# Designing a minibinder against a bacterial DNA repair methyltransferase

The target is a bacterial methylated-DNA--[protein]-cysteine S-methyltransferase.

Target sequence: MKNTPKTNFQSTVYAVVSSIPKGCVATYGQVAALAGRPGAARAVGTCMSSNKDTKTVPCHRVVASNGTLAGYAYGEGLSTKKKLLQKEGVSFKLNGTTVDLAVSQWKPKGR

Starting minibinder sequence: SREEKIAELRKLLDEAAAKLKAEHPEFGDEIVKDQYKLFDAVVKGNDEKAQQRFFAKLFNKMRDAGASNEETVAYLERIIGLFDILDAPQ

The two are predicted to dock like this:
């Protein structure tokens, strides 16, 4: 059964997140802007919690604007998200829980 | 019928591709070359994961070809919207 309210925005968000390279992260606000709706970071968060295919849509690569991990619906939650990001080469600040966005934030091609 | 919807979707995708090539010859050819392969995969499977992969690949190809974010989102949203034809009542 197809979800009729599966919006162009949700599909666009999944396309954007699928494009985040291994070793990089994007913020919820960055994803929202790349998906054409700057300011829709909360709606991006809802899309991430609804994602059922983490291999195709690596929602663990989406973090808060201050680099904190915010949430993760799979495995042992934030512990699993941190382990995935560390395995991929994402840099963390000295506190060990906050991503160093200056080093690891995705800079997509194009304008 | 589903076959009629697929034919209509193909026609509309062809028109969208032609418009992209006309407006942006510098990247439109690259985008269009792969659309038919991806379309066939989506249509055969009617699989939400295949559709999601199609849209992600389209996003990446537009950005890699140098399209702006605005151009990429506009084309991607048009293409995503066309796939609703497969779910419309006959």

All structures and binding effects described here are computed rather than measured.

## 1. R63S

R63S shortens an arginine on binder helix 3. The starting design, our first reference, has no reliable placement on the target, so R63 has no assignable partner. With R63S, the modelled complex seems more loosely bound. The variant's placement is also uncertain, leaving no contacts to explain the result, and the change is dropped.

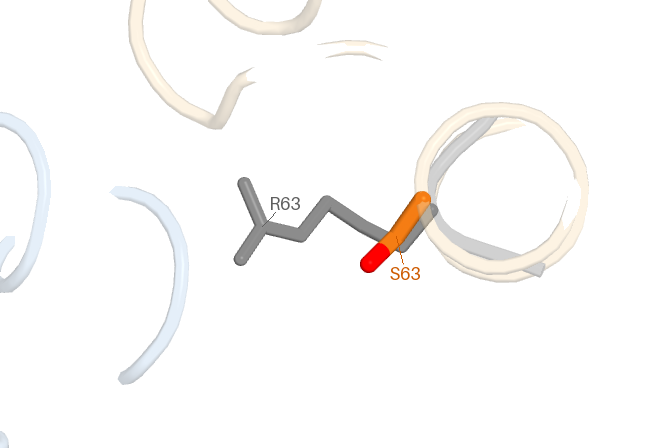
R63S, with the old binder overlaid on the new pose, has the old side chain in gray and the new in orange, while target residues, otherwise blue, are too distant to be drawn. The close-ups each come from a single predicted structure, whose polar contacts are dashed; the text follows the consensus of the predictions, so the two can differ.

## 2. Q51W

Q51W replaces a helix 3 glutamine, also without defined contacts, with a large aromatic. The computed verdict is detrimental. The binder still finds no convincing docking position, so the cause is unclear, and Q51 stays.

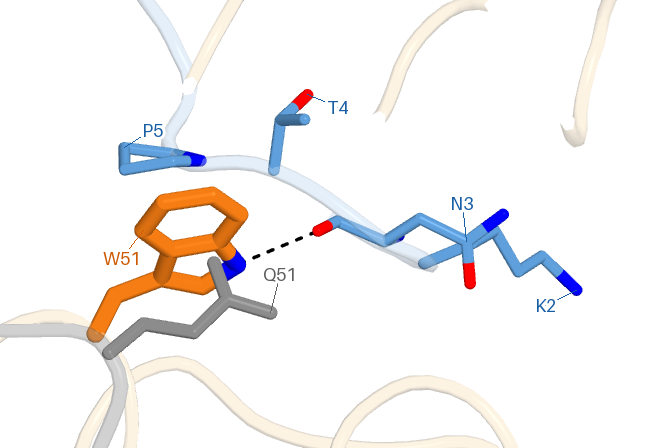
Q51W is shown with target K2, N3, T4 and P5.

## 3. Q52H/G81A

This design puts an imidazole on helix 3 and adds a methyl group on helix 4, at positions with no established partners. When Q52H/G81A is introduced, the predicted complex is weaker. Neither new residue can be located reliably against the target, and the starting design remains the reference.

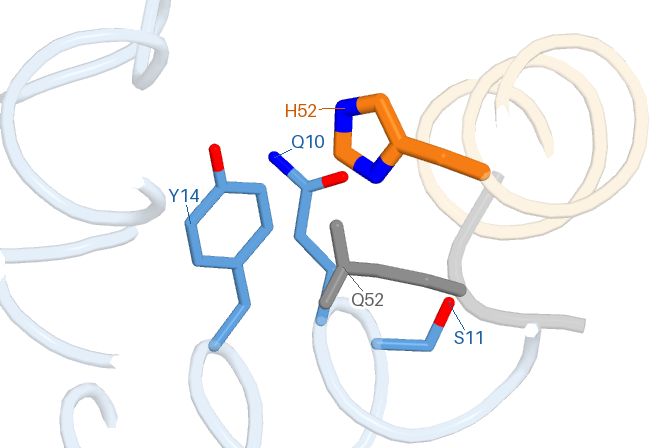
Q52H is shown with target Q10, S11 and Y14, with the old binder overlaid on the new pose.

## 4. Q52R/E77Q

Q52R adds a positive charge on helix 3, and E77Q removes a negative one on helix 4. Neither old residue has assignable contacts. According to the structural model, the pair greatly increases binding.

The binder now docks in a defined way. Its R52 forms a salt bridge with target D53, while its Q77 lies against target N8 and T12, making a backbone hydrogen bond with N8 and another hydrogen bond to T12. Arginine plausibly supplies the reach and charge to engage the aspartate. Glutamine, unlike glutamate, can donate side-chain hydrogen bonds and costs less to bury. Credit cannot be divided between them, and both enter the new reference.

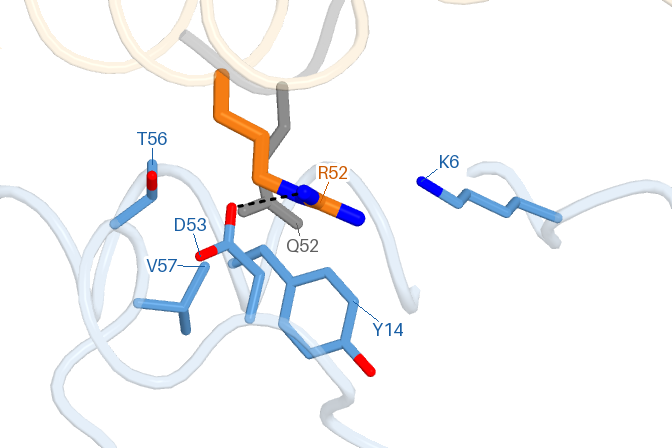
Q52R is shown with target K6, Y14, D53, T56 and V57.

## 5. L76Y

L76Y enlarges a helix 4 leucine that rests against target T12. In silico, affinity falls far below that of the reference. The defined docking is lost, perhaps because a rigid phenol ring cannot fit where leucine meets the target helix. L76 is retained.

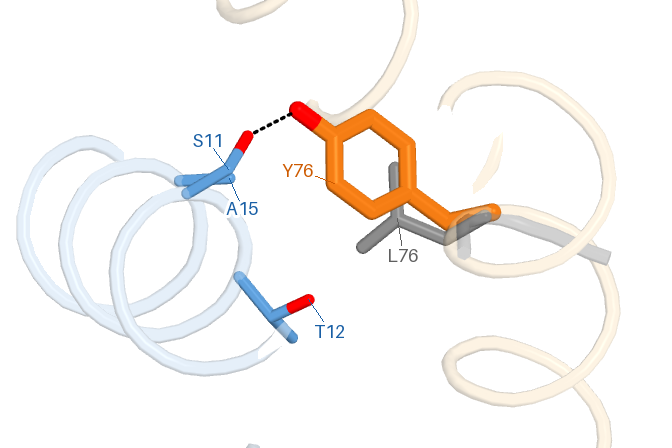
L76Y is shown with target S11, T12 and A15.

## 6. A56I/D84E

Binder A56, on helix 3, touches target S18, while D84, on binder helix 4, has no consistent partner. With A56I/D84E, the modelled complex seems less tightly bound.

I56 reaches target Y14, A15 and S18, and E84 meets target N3, but the binder shifts. Its R53 takes over from R52 in the salt bridge to target D53, and its F55 settles against target S11 and A15. Meanwhile binder F59 leaves target S19, and binder N69 loses its hydrogen bond to the backbone of target A33. The bulkier isoleucine may be pushing the helix into a poorer fit. Neither change is kept.

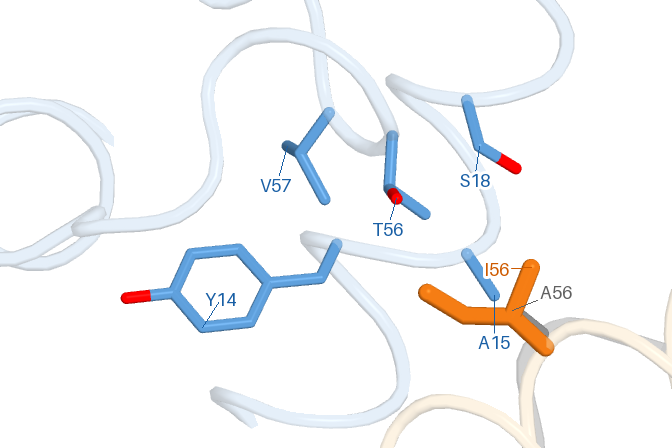
A56I is shown with target Y14, A15, S18, T56 and V57, with the old binder overlaid on the new pose.

## 7. E26D

E26D shortens an acidic loop residue that has no lasting contact with the target. The computed verdict is beneficial. D26 has no such contact either, so the interface does not explain the gain, though aspartate may suit the loop's conformation. This design becomes the reference.

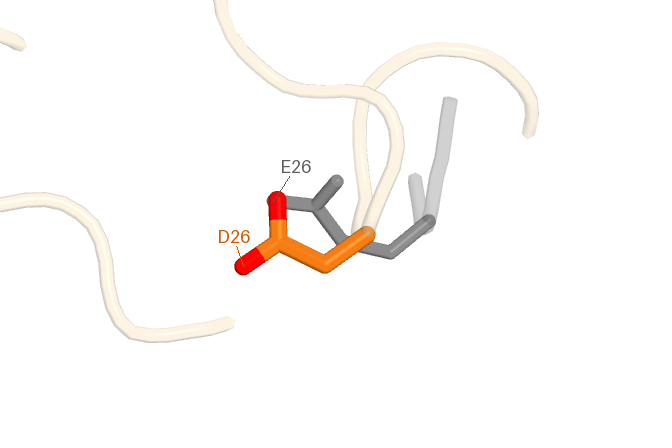
E26D is shown with no target residue near enough to draw.

## 8. F55I/I80T

Binder F55, on helix 3, grazes target A15, and binder I80, on helix 4, sits against target N8 and S11. When F55I/I80T is introduced, the predicted complex is much weaker. No dependable placement survives. Losing an aromatic ring and making position 80 smaller and more polar probably erodes the nonpolar face of the two helices, though either change could dominate. Both are discarded.

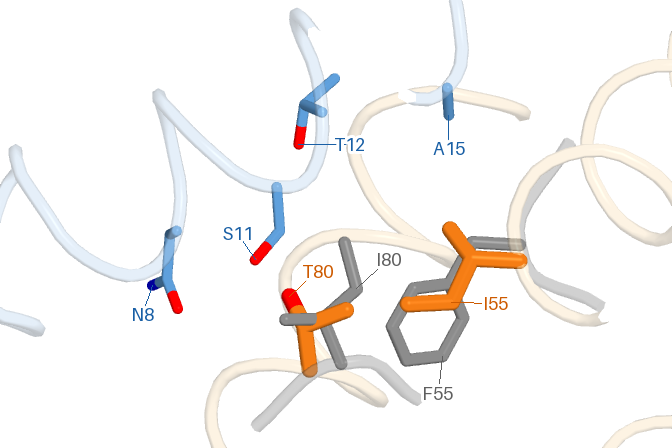
I80T and F55I are shown with target N8, S11, T12 and A15.

## 9. R52H/G66L

Binder R52 lies against target D53 and forms the salt bridge, while G66, in a binder loop, just brushes target R111. According to the model, R52H/G66L sharply decreases binding. The docking becomes uncertain. Histidine is shorter and mostly neutral, so it is probably a poor partner for aspartate, and leucine may also strain a turn suited to glycine. The reference stands.

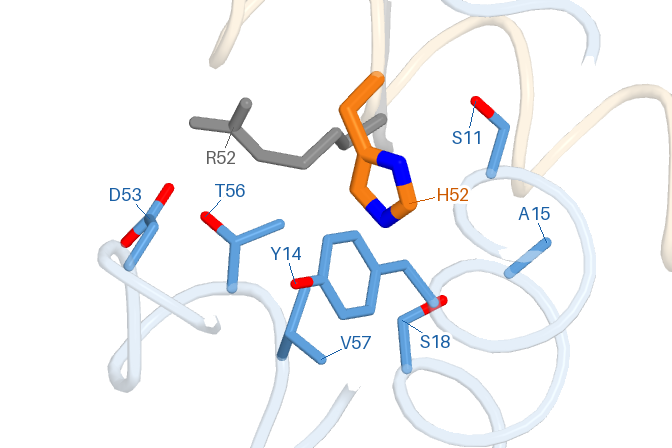
R52H is shown with target residues including Y14, D53, T56 and V57.

## 10. D29G/E48D

This design removes an acidic side chain from helix 2 and shortens one on helix 3, neither in steady contact with the target. In silico, affinity improves over the reference. G29 and D48 gain no regular partners, so any benefit is presumably indirect, through overall charge or conformation. Both changes are carried into the new reference.

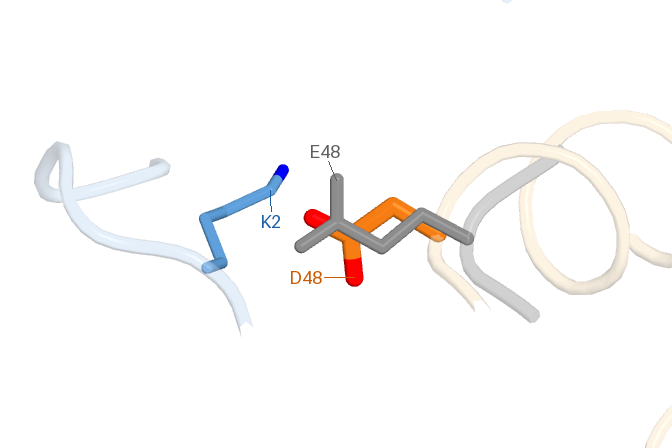
E48D is shown with target K2.

## 11. F59L/Q77M

Binder F59, on helix 3, covers target V16 and S19, and binder Q77 hydrogen-bonds with target N8 and T12. With F59L/Q77M, the modelled complex seems far more loosely bound. The binder can no longer be placed with confidence. Leucine offers less surface than phenylalanine, and methionine lacks glutamine's hydrogen-bonding amide, so both helices may lose their hold. Neither change is adopted.

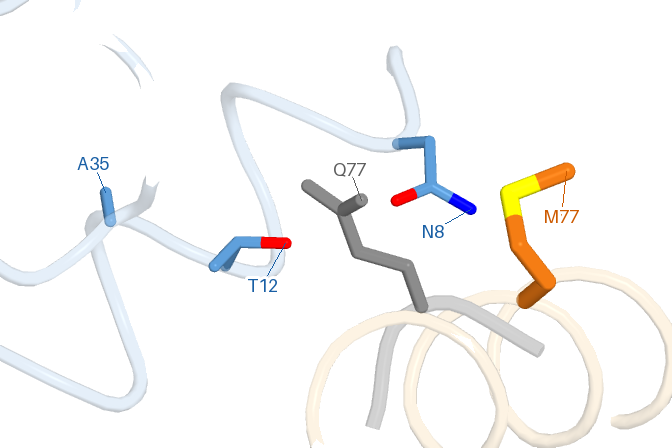
Q77M is shown with target N8, T12 and A35, with the variant overlaid on the earlier design's pose.

## 12. D48N/R53Y

D48N/R53Y removes two charges from binder helix 3, where D48 has no regular partner and R53 only skims target T56. The computed verdict is strongly detrimental. Neither new residue engages the target consistently, and binder N69 loses its hydrogen bond to the backbone of target L34. That distant loss hints at altered seating, but the local contacts do not explain so large a drop. The pair is dropped.

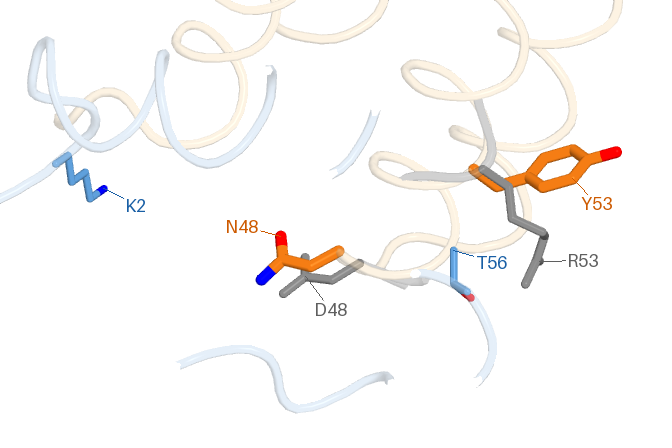
D48N and R53Y are shown with target K2 and T56.

## 13. F59G

F59G removes the ring that lies over target V16 and S19. When it is introduced, the predicted complex is much weaker.

G59 makes no lasting contact. Binder A56 picks up target S18 and S19, and binder R63 trades its hydrogen bond to the backbone of target K109 for a backbone-to-backbone bond with target G110. Binder F55 and N69 lose their links to target S11 and L34, respectively. This single change suggests that the ring's packing matters, although glycine may also destabilize the helix. F59 stays.

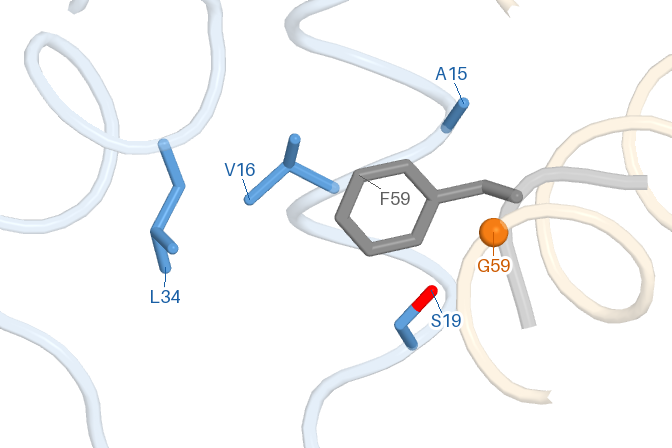
F59G is shown with target A15, V16, S19 and L34.

## 14. K49R/R63I

On binder helix 3, K49 touches target D53, and R63 hydrogen-bonds to the backbone of target K109. According to the model, K49R/R63I decreases binding.

R49 forms a salt bridge with target D53, and I63 nestles against target P108, K109 and R111. Binder N69 gains a hydrogen bond to the backbone of target A33, while binder F55 leaves target S11. Another arginine at an already paired aspartate may add too little to offset the hydrogen bond that isoleucine cannot make. The reference is unchanged.

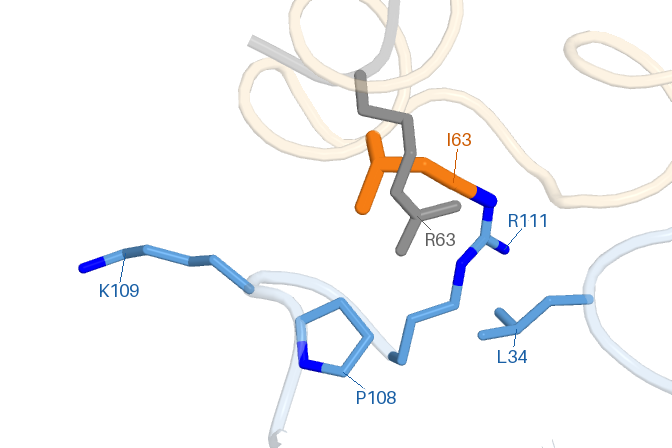
R63I is shown with target L34, P108, K109 and R111.

## 15. A67I

A67I enlarges a binder loop residue in glancing contact with target R111. In silico, affinity declines relative to the reference. I67 finds no steady partner, so its branched side chain may constrain the loop without burying any useful surface. Alanine is kept.

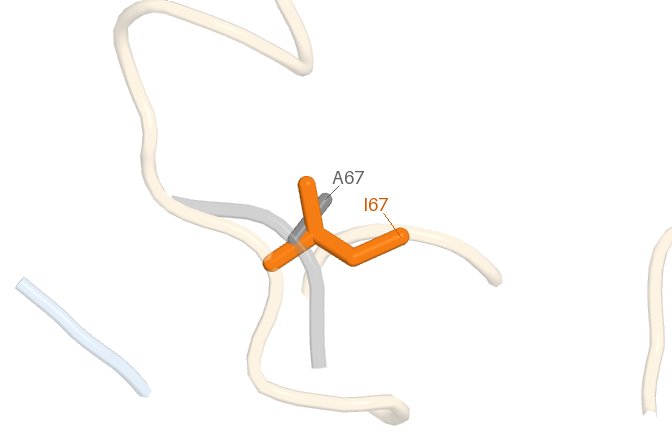
A67I is shown with no target residue within drawing distance.

## 16. G66Q/D84V

Binder G66 now makes a backbone hydrogen bond with target R111, while binder D84 has no consistent contact. With G66Q/D84V, the modelled complex seems much more loosely bound. Its docking is no longer well defined. Both designs that replace G66 share this result, which suggests that the loop needs glycine's backbone freedom, but each carries a second change. This pair is set aside.

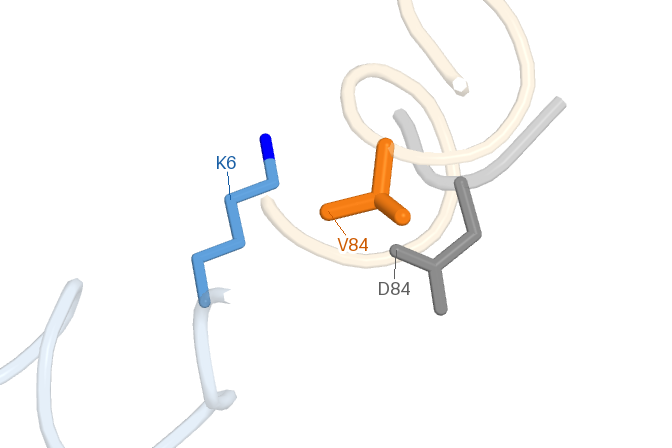
D84V is shown with target K6, with the variant overlaid on the earlier design's pose.

## 17. F59P

F59P puts proline in place of the ring that contacts target V16 and S19. The computed verdict is strongly detrimental. The binder docks differently, with P59 against target A15 and S18. Like glycine, proline cannot supply the ring's broad surface, and it probably distorts helix 3 as well. The reference keeps F59.

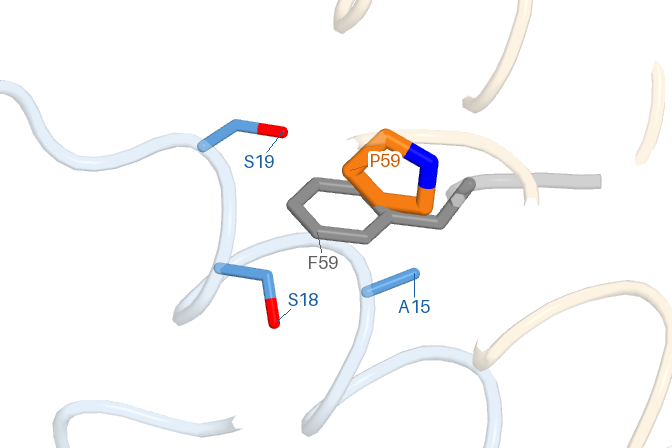
F59P is shown with target A15, S18 and S19, with the old binder overlaid on the new pose.

## 18. D48E/Q77K

This design restores glutamate at binder position 48, which has no regular partner, and replaces the glutamine bonded to target N8 and T12. When D48E/Q77K is introduced, the predicted complex is far weaker. No reliable placement remains. Glutamate, methionine and lysine at 77 all accompany uncertain docking, suggesting a preference for a neutral amide, though that position never changes alone. Neither change is kept.

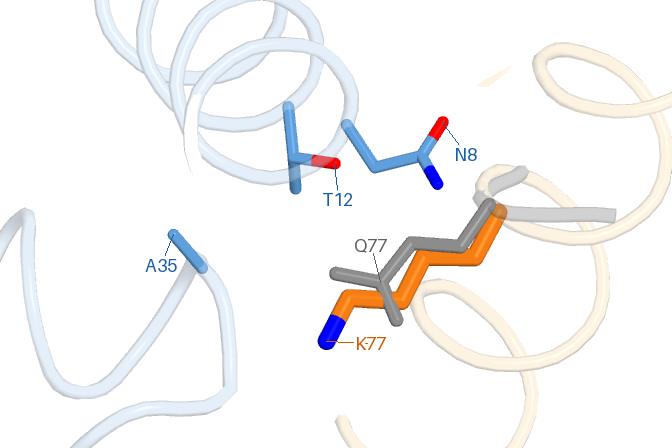
Q77K is shown with target N8, T12 and A35.

## 19. N60Q/V73A

Binder N60, on helix 3, hydrogen-bonds to target S19, and binder V73, on helix 4, rests on target A35. According to the model, N60Q/V73A decreases binding.

Q60 touches target S19 without the hydrogen bond, and A73 still meets target A35. Binder F59 gains target L34 and W106, and binder R63 gains a backbone-to-backbone bond with target G110, but binder F55 and N69 lose their links to target S11 and L34. The longer amide may overshoot the serine, and alanine likely buries less surface than valine. Both changes are dropped.

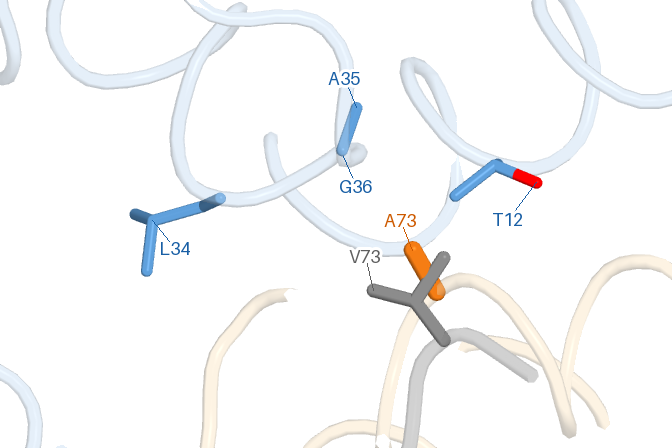
V73A is shown with target T12, L34, A35 and G36.

## The final design and what the target favors

The best design overall is design 10, which carries E26D/D29G/E48D/Q52R/E77Q. It has a confidently modelled interface and is predicted to bind far better than the start.

Final sequence: SREEKIAELRKLLDEAAAKLKAEHPDFGGEIVKDQYKLFDAVVKGNDDKAQRRFFAKLFNKMRDAGASNEETVAYLQRIIGLFDILDAPQ

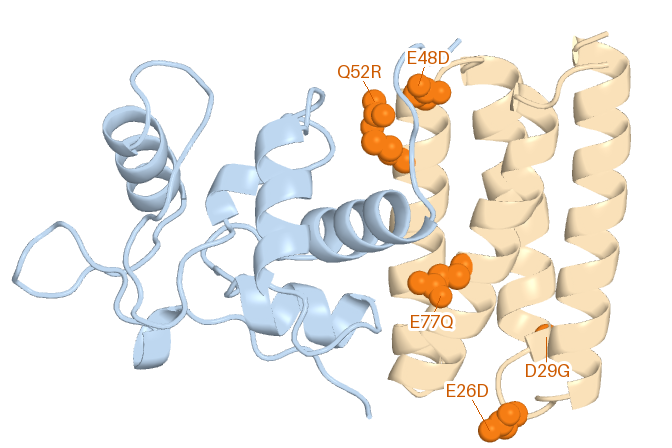
The whole final complex is shown with the target in pale blue, the binder in pale orange and the side chains that differ from the start as orange spheres.

The predictions favor a binder that presents helices 3 and 4 and the loop between them. Defined docking arrives with two residues together: a long, positive arginine at 52 for target D53, and a neutral glutamine at 77 for target N8 and T12. Single changes support phenylalanine at 59, over target V16 and S19, and leucine rather than tyrosine at 76.

Paired changes suggest keeping the binder's hydrophobic F55, V73 and I80, a small A56, and the hydrogen bonds from binder N60 to target S19 and from binder R63 to the backbone of target K109. Binder N69 bonds to the backbone of target L34, a link lost in several designs with weaker predicted binding. Near target R111, the models favor a compact G66 and A67 in the binder loop. Binder S68 touches that arginine and binder E71 forms a salt bridge with it, though neither is varied.

The predictions argue against extra bulk at 56, 66, 67 or 76, helix breakers at 59, and charged or nonpolar side chains at 77. New contacts need not improve predicted binding when they displace existing ones, and changes without steady target contacts can help or hurt for reasons the interface does not reveal.